Biochemist: The target is a bacterial RapZ C-terminal domain-containing protein: MNVKILSFGFKNGIPPEADLVLDVRFMPNPYYEPQLRPLDGRDPAVSAFVLDRPEARAFLDQTLGYLGFLVPWHESGGRLQLTVALGCTGGRHRSVAVAEALHRRLLGEGWKAHLSHRDLS

The starting minibinder is: DDDDEDAPPISLRKFFALHKKLFEKAASKGVDLPLKGVLHFKGKKFFAQLYSRRGGKEELIAEAVLEADQ

Predicted structure:
């Protein structure tokens, strides 16, 4: 089964194809840092700001564990792809940074995974 | 206005445990797959939501409020 990782902004609506939607607005918000605000979550400085903390590591570990439950569940129903959508308000900083990290973790563990940033322009 | 964009810390372990319970309950009632699961911050609370996709229509079939993390 393929796991599609999708980042989005809630202000632009939840992606209709999503099977699991994870709101990551509990993560530190780079918007309030003037030097980070014009960047996006692919930038190493934004990524570090969002992810260099215990709660981000816990989120990634627990999300991977939950996918270990969820994927077989949907596979038994004949599904070939599961879409995991990660959202923050604008879809530029937190959701992008987390989606990049989750995708990298999935590939590192041997999963078939695909990444897309829906609201990144 | 982005003032409501920041949510308090949550217990992710509790979220996933609750969400798994909602999936298992729906399956025992024969709700059609695929199901859509949502962790959503709304109205200053986190919600664990489960949607059915019967007949191409999304319907909320279960919802629970998550406690804020300590």
């Amino acid at each position: 089964m393929n796991v599609k990782i999708l980042s989005f902004g809630f202000k632009n609506g939840i992606p209709p194809e999503a099977d699991l939607v994870l709101d990551v607005r509990f993560m530190p918000n780079p918007y309030y840092e003037p030097q980070l605000r014009p960047l996006d979550g692919r930038d190493p400085a934004v990524s570090a700001f969002v992810l260099d903390r215990p709660e981000a590591r816990a989120f990634l570990d627990q999300t991977l564990g939950y996918l270990g439950f969820l994927v077989p569940w949907h596979e038994s129903g004949g599904r070939l792809q599961l879409t995991v959508a990660l959202g923050c308000t604008g879809g530029r900083h937190r959701s992008v940074a987390v989606a990049e990290a989750l995708h990298r973790r999935l590939l590192g563990e041997g999963w078939k995974a695909h990444l897309s940033h829906r609201d990144l322009s | 206005d982005d003032d409501d964009e920041d949510a308090p810390p949550i217990s992710l372990r509790k979220f996933f445990a609750l969400h798994k319970k909602l999936f298992e309950k729906a399956a025992s009632k024969g709700v059609d797959l695929p199901l859509k699961g949502v962790l959503h911050f709304k109205g200053k609370k986190f919600f664990a939501q489960l949607y059915s996709r019967r007949g191409g229509k999304e319907e909320l079939i279960a919802e629970a409020v998550l406690e804020a993390d300590q």

All structures and changes in binding here come from prediction, not measurement.

What does E5Y/V38M/H40N do?

Structural biologist: Computed binding goes down. In the binder's N-terminal loop, Tyr5 trades a hydrogen bond to target Thr89 for packing on target Pro28. On its first strand, Met38 still meets target Val21, while position 40 moves from target Phe10 to Asp23. Binder Asp6 also loses its salt bridge to target Arg94, but no single cause stands out.

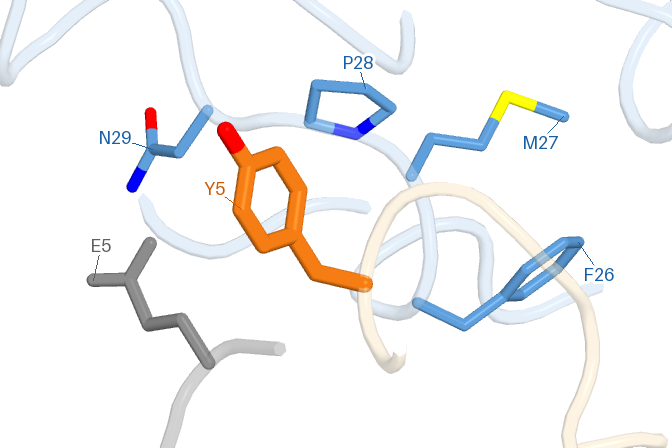
E5Y near target Pro28, with the old binder overlaid on the new pose; old side chains are gray, new ones orange and target residues blue. Each close-up shows one of several predicted models, with close polar atoms joined by dashes; only those that persist from model to model count as bonds in the text.

Biochemist: And R13K/E24D?

Structural biologist: Computed binding holds steady. Both mutations conserve charge in the binder's first helix. Position 13 bonds to target Gln62 through its backbone, which lysine does equally well, and position 24 only grazes target Phe69 either way.

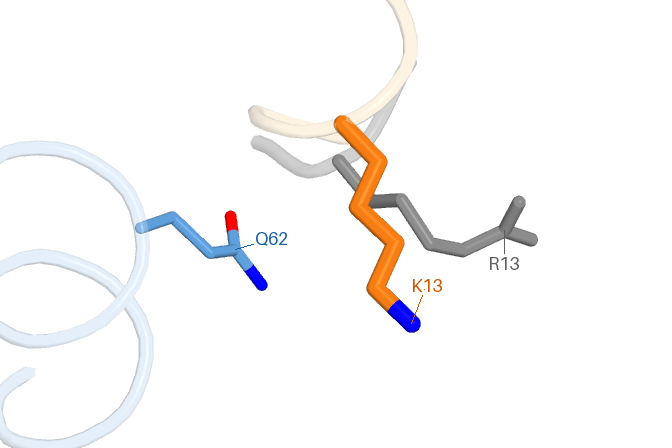
R13K beside target Gln62.

Biochemist: How about D2S/F16L/F23K/R53N?

Structural biologist: Computed binding goes down sharply, with no reliable placement of the binder. In the baseline, binder Phe16 lies against target Leu22, Gln62, Thr63 and Tyr66, and binder Phe23 against target Phe69, Leu70 and His74. Shrinking one and charging the other probably spoils that largely hydrophobic fit. Binder Arg53's salt bridge to target Asp19 is also removed, so the blame may be shared.

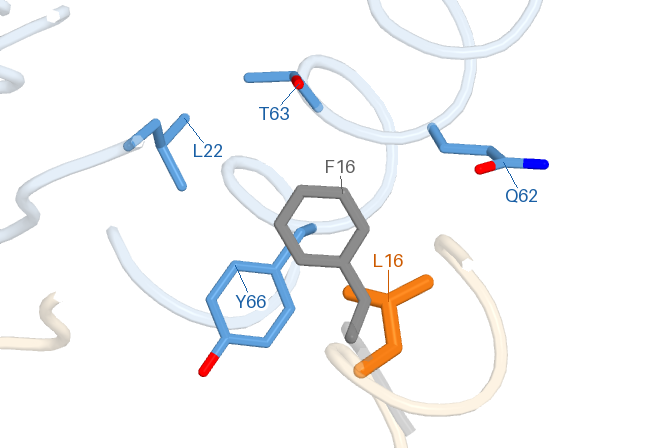
F16L overlaid on the baseline pose, with target Leu22, Gln62, Thr63 and Tyr66.

Biochemist: What happens with R13H/E24F/V38T?

Structural biologist: Here computed binding goes down. Binder His13 lacks the backbone bond to target Gln62, Phe24 finds no lasting partner, and Thr38 keeps the contact with target Val21. Packing against target His74 and Phe10 also disappears, so several small losses may add up.

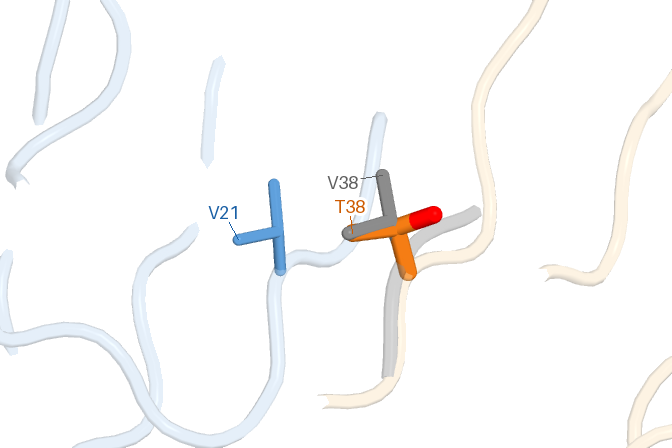
V38T beside target Val21.

Biochemist: Next is A7D/K36E.

Structural biologist: Computed binding goes far down, and the complex cannot be modelled with confidence. Binder Ala7 sat against target Arg25 and Phe26, whose ring is a poor neighbour for a carboxylate. Binder Lys36 skimmed the target loop containing Asp19, which might repel a glutamate. Either could be responsible.

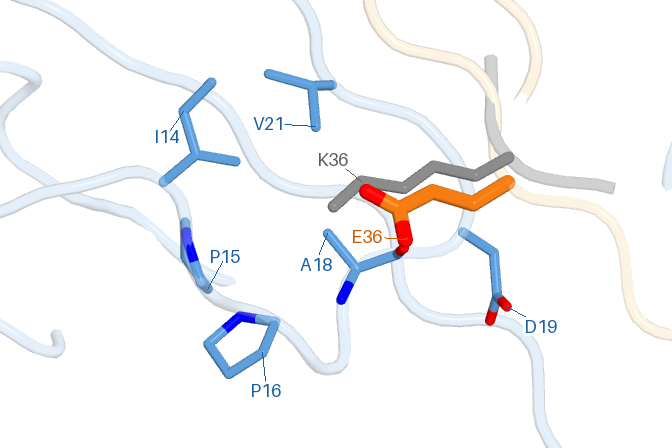
K36E near the target loop from Ile14 to Asp19, and Val21.

Biochemist: What about D2F/E5H/F41E?

Structural biologist: It sends computed binding down. Binder Phe2 packs against target Lys11 as well as Tyr31, but His5 forfeits the bond to target Thr89. Binder Glu41 keeps the backbone bonds to target Asp23 and Arg25. Its carboxylate pairs with that arginine but sits near the aspartate, which may cancel the benefit.

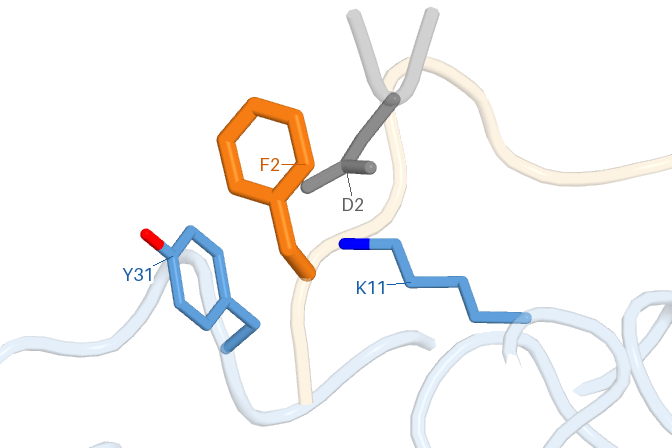
D2F with target Lys11 and Tyr31, the old binder overlaid on the new pose.

Biochemist: And A27S/P34E/L39K?

Structural biologist: Computed binding goes down steeply, leaving no dependable pose. Binder Leu39 lay on target Leu22 while its backbone paired with target Val21 and Asp23, as in a β-sheet. A charge there is plausibly costly, although the mutations at binder Ala27 and Pro34, which touched target Trp73 and Arg79 respectively, could contribute.

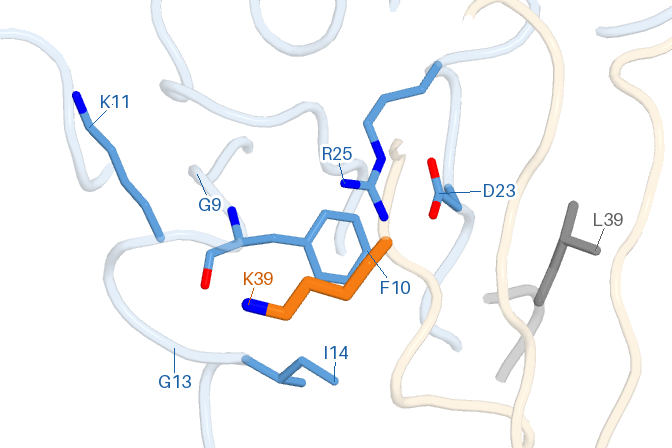
L39K overlaid on the baseline pose, near target Phe10, Ile14, Asp23 and Arg25.

Biochemist: How does D2E/A27G/L39M fare?

Structural biologist: Computed binding is about level with the baseline. Binder Met39 preserves both the strand pairing and the packing on target Leu22, suggesting that another flexible hydrophobic residue will serve. Binder Glu2 leaves target Tyr31 and Gly27 scarcely reaches target Trp73, at no evident net cost.

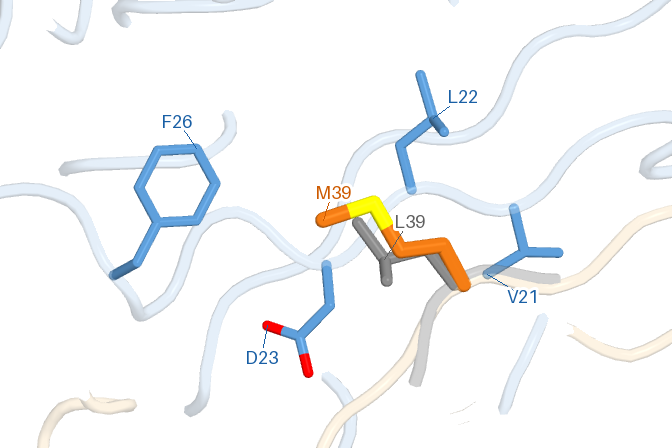
L39M with target Val21, Leu22, Asp23 and Phe26.

Biochemist: What does F16L/F41E give?

Structural biologist: Computed binding goes a long way down, without a credible complex. The earlier variant carrying F41E still docked, so suspicion falls on F16L. Leucine probably cannot fill the space the ring occupied between target Leu22 and Tyr66, though it is not tested alone.

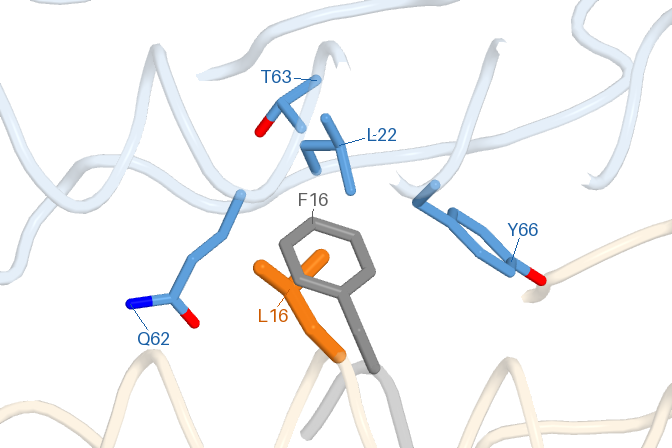
F16L among target Leu22, Gln62, Thr63 and Tyr66.

Biochemist: And L12R/F16K?

Structural biologist: Again computed binding goes down heavily, and the binder's position is uncertain. Binder Leu12 rested on target Phe26 and Phe59, one helical turn from binder Phe16. Burying positive charges on that greasy surface would probably cost much of their hydration.

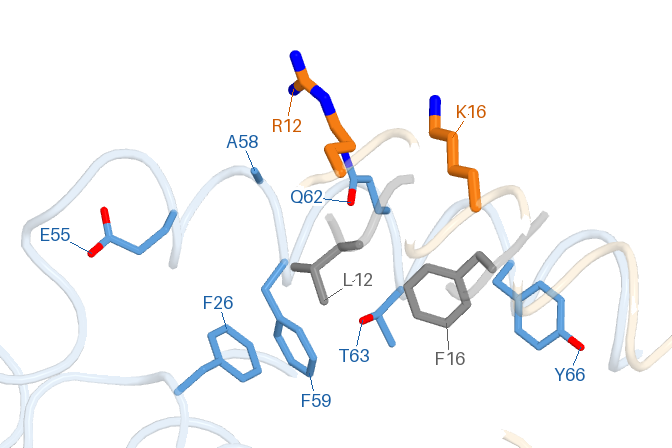
L12R/F16K overlaid on the baseline pose, near target Phe26, Phe59 and Tyr66.

Biochemist: What about E5V/F15W/H40R?

Structural biologist: Computed binding goes up substantially, making this the new baseline. Binder Val5 packs on target Pro28 instead of bonding to Thr89. The larger ring of binder Trp15 meets target Phe26, where phenylalanine met Leu22, and binder Leu12 adds contacts with target Glu55 and Ala58. Better seating of the helix may explain the gain, but no mutation is isolated. It comes despite binder Arg40 lying near target Arg25, a like charge, and the loss of the salt bridge to target Arg94.

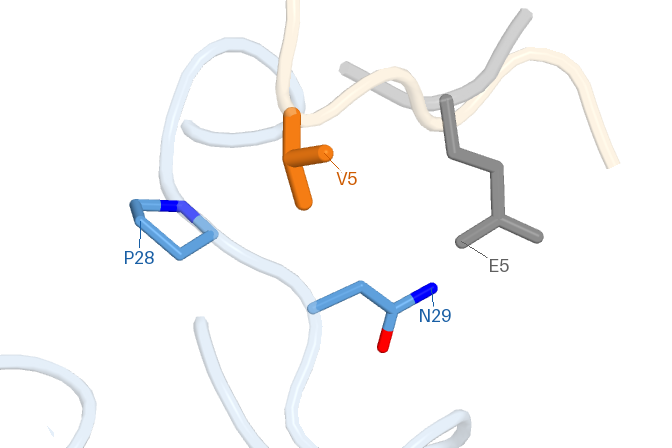
E5V beside target Pro28 and Asn29, the old binder overlaid on the new pose.

Biochemist: On that baseline, what does D4E/E24R/F41E do?

Structural biologist: Computed binding goes down markedly. Binder Phe41 was now packed against target Asp23, Arg25 and Phe26. Glutamate makes backbone bonds but gives up that packing and puts its charge near the aspartate, the likeliest cause. Binder Glu4 has no stable contact, and Arg24 touches target Phe69 as its predecessor did.

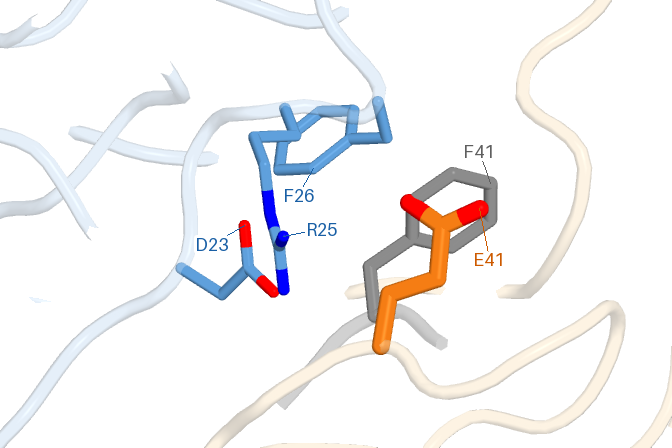
F41E with target Asp23, Arg25 and Phe26.

Biochemist: Then L12M/F16K/K36D/L39A?

Structural biologist: Computed binding goes far down, with no trustworthy pose. Binder Lys16 again brings charge to the hydrophobic centre, Ala39 offers target Leu22 little to pack on, and Asp36 adds an acid near target Asp19. With so much altered, Met12 cannot be judged.

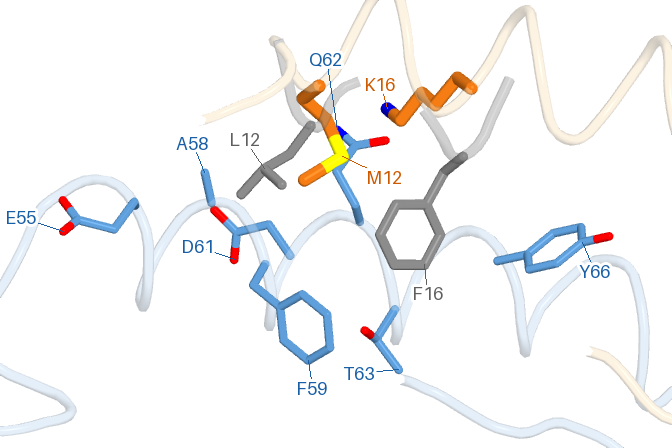
L12M/F16K overlaid on the baseline pose, along the target helix from Glu55 to Tyr66.

Biochemist: How about G37D/F41W?

Structural biologist: It takes computed binding down a great deal, despite new contacts. Binder Asp37 keeps the strand pairing with target Asp19 and Val21, packs on target Leu20 and Tyr66, and hydrogen-bonds to that tyrosine. Partly burying a carboxylate there may cost more than the bond returns. Meanwhile, binder Trp41 gains a bond to target Asp23, but both it and binder Phe46 lose target Phe26.

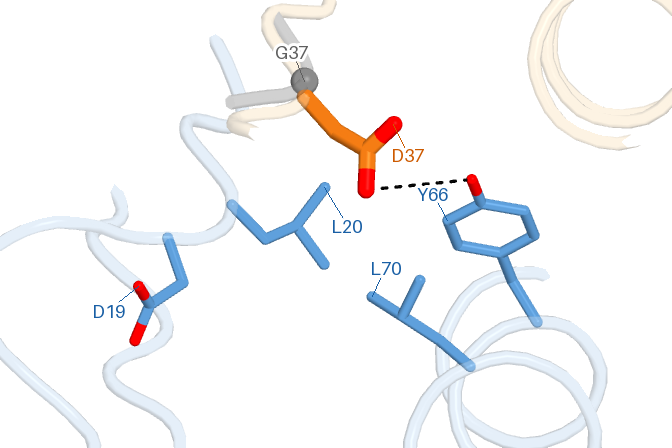
G37D with target Asp19, Leu20, Tyr66 and Leu70.

Biochemist: And H19Q/G37H?

Structural biologist: Computed binding goes up, and this becomes the baseline. Binder His37 retains the strand pairing, packs against target Leu20, Tyr66 and Leu70, and hydrogen-bonds to the tyrosine. Binder Gln19 still leans on that tyrosine but lacks the old histidine's bond. A mostly neutral side chain may suit the space glycine left empty, though the two mutations are not separated.

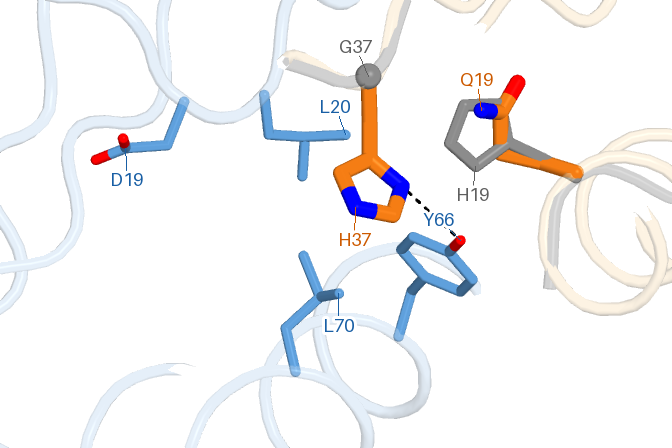
H19Q/G37H with target Asp19, Leu20, Tyr66 and Leu70.

Biochemist: What comes of D4S/F16L/K36H/E58R?

Structural biologist: Computed binding goes down strongly, and the binder shifts. Its Leu16 now meets target Glu55, Ala58 and Phe59, while its Phe23 slides onto target Leu22, Gln62 and Tyr66, where Phe16 had been. That suggests this site favors an aromatic ring. Binder His36 loses lysine's bond to the backbone of target Pro15, Ser4 reaches target Tyr31 and Tyr32, and Arg58 has no consistent partner.

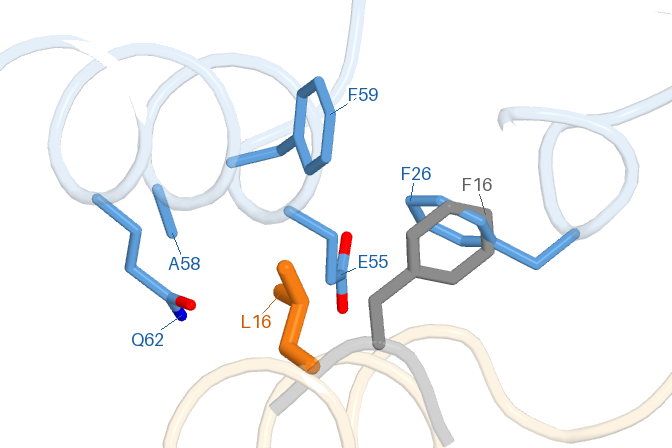
F16L near target Glu55, Ala58 and Phe59, the old binder overlaid on the new pose.

Biochemist: And L12R/W15F/L33V?

Structural biologist: Computed binding goes down severely, and no convincing complex emerges. Binder Leu12 and Trp15 both covered target Phe26, and Leu33 touched target Trp73. The starting design docked with phenylalanine at 15, so the charge at 12 is a likelier culprit, though shortening residue 33 may matter too.

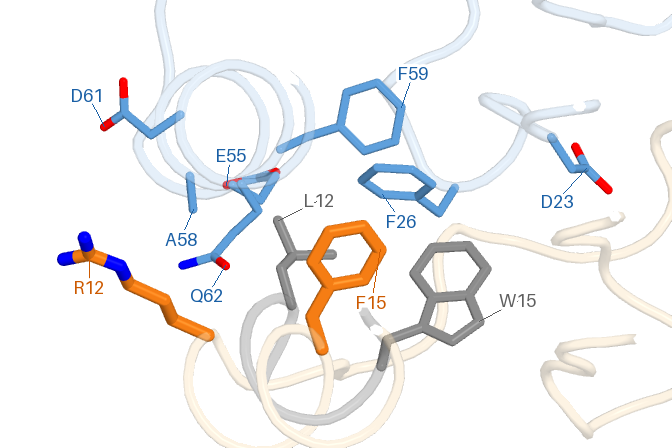
L12R/W15F near target Phe26, Glu55, Ala58 and Phe59.

Biochemist: What does A7V/I10A/A27M/F41L do?

Structural biologist: Computed binding goes up, so these mutations join the baseline. Binder Val7 stays on target Phe26 and Met27 on target Trp73, each with more hydrophobic surface to offer. Binder Leu41 keeps phenylalanine's backbone bonds and packing. Position 10 has no regular contact before or after, but neighbouring binder Pro9 now settles against target Pro54 and Ala58. The credit cannot be divided.

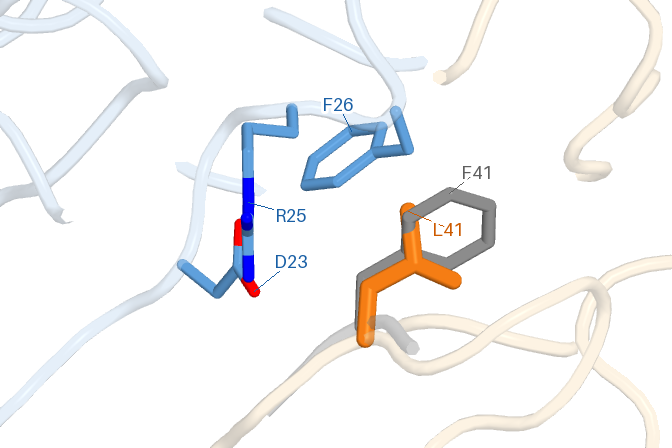
F41L with target Asp23, Arg25 and Phe26.

Biochemist: How about Q19H/M27I/H37S?

Structural biologist: Computed binding is essentially unchanged, and the baseline stays. Binder Ser37 keeps the strand pairing and touches target Leu20, but loses Tyr66 and Leu70. Binder His19 adds a hydrogen bond to that tyrosine, perhaps compensating, and Ile27 still packs on target Trp73. Histidine at 37 therefore seems dispensable in this combination.

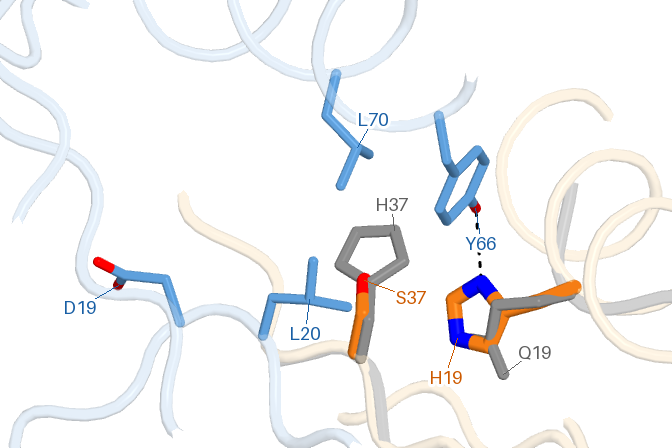
Q19H/H37S with target Asp19, Leu20, Tyr66 and Leu70.

Biochemist: Which design is best overall?

Structural biologist: The one combining E5V/F15W/H40R, H19Q/G37H and A7V/I10A/A27M/F41L. Its interface is confidently predicted, and its computed binding is far above the starting design's.

Its sequence is: DDDDVDVPPASLRKWFALQKKLFEKAMSKGVDLPLKHVLRLKGKKFFAQLYSRRGGKEELIAEAVLEADQ

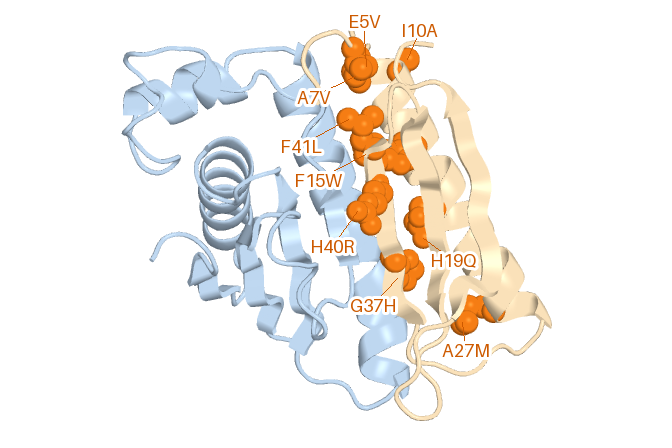
The final complex, with the target pale blue, the binder pale orange and side chains that differ from the start as orange spheres.

Biochemist: So what does this target want from a binder?

Structural biologist: The predictions favor a hydrophobic helix face beside a paired strand. On the binder's helix, they favor Phe16 between target Leu22, Phe59 and Tyr66, with Leu12 and Trp15 covering target Phe26. Further along, binder Phe23 meets target Phe69 and Trp73, and methionine or isoleucine at 27 suits that tryptophan.

The binder's strand bonds through its backbone at 37, 39 and 41 to the target's stretch from Asp19 to Arg25. Favored side chains are histidine at 37, or serine alongside His19, leucine or methionine at 39, and leucine or phenylalanine at 41. Binder Arg53 supplies a salt bridge to target Asp19 at the edge.

The predictions disfavor replacing binder Phe16 with leucine or lysine, positive charges at 12, 23 or 39, and acids at 7, 36, 37 or 41. These mutations all came with others, so the repeated patterns, especially at 16 and 41, deserve the most weight.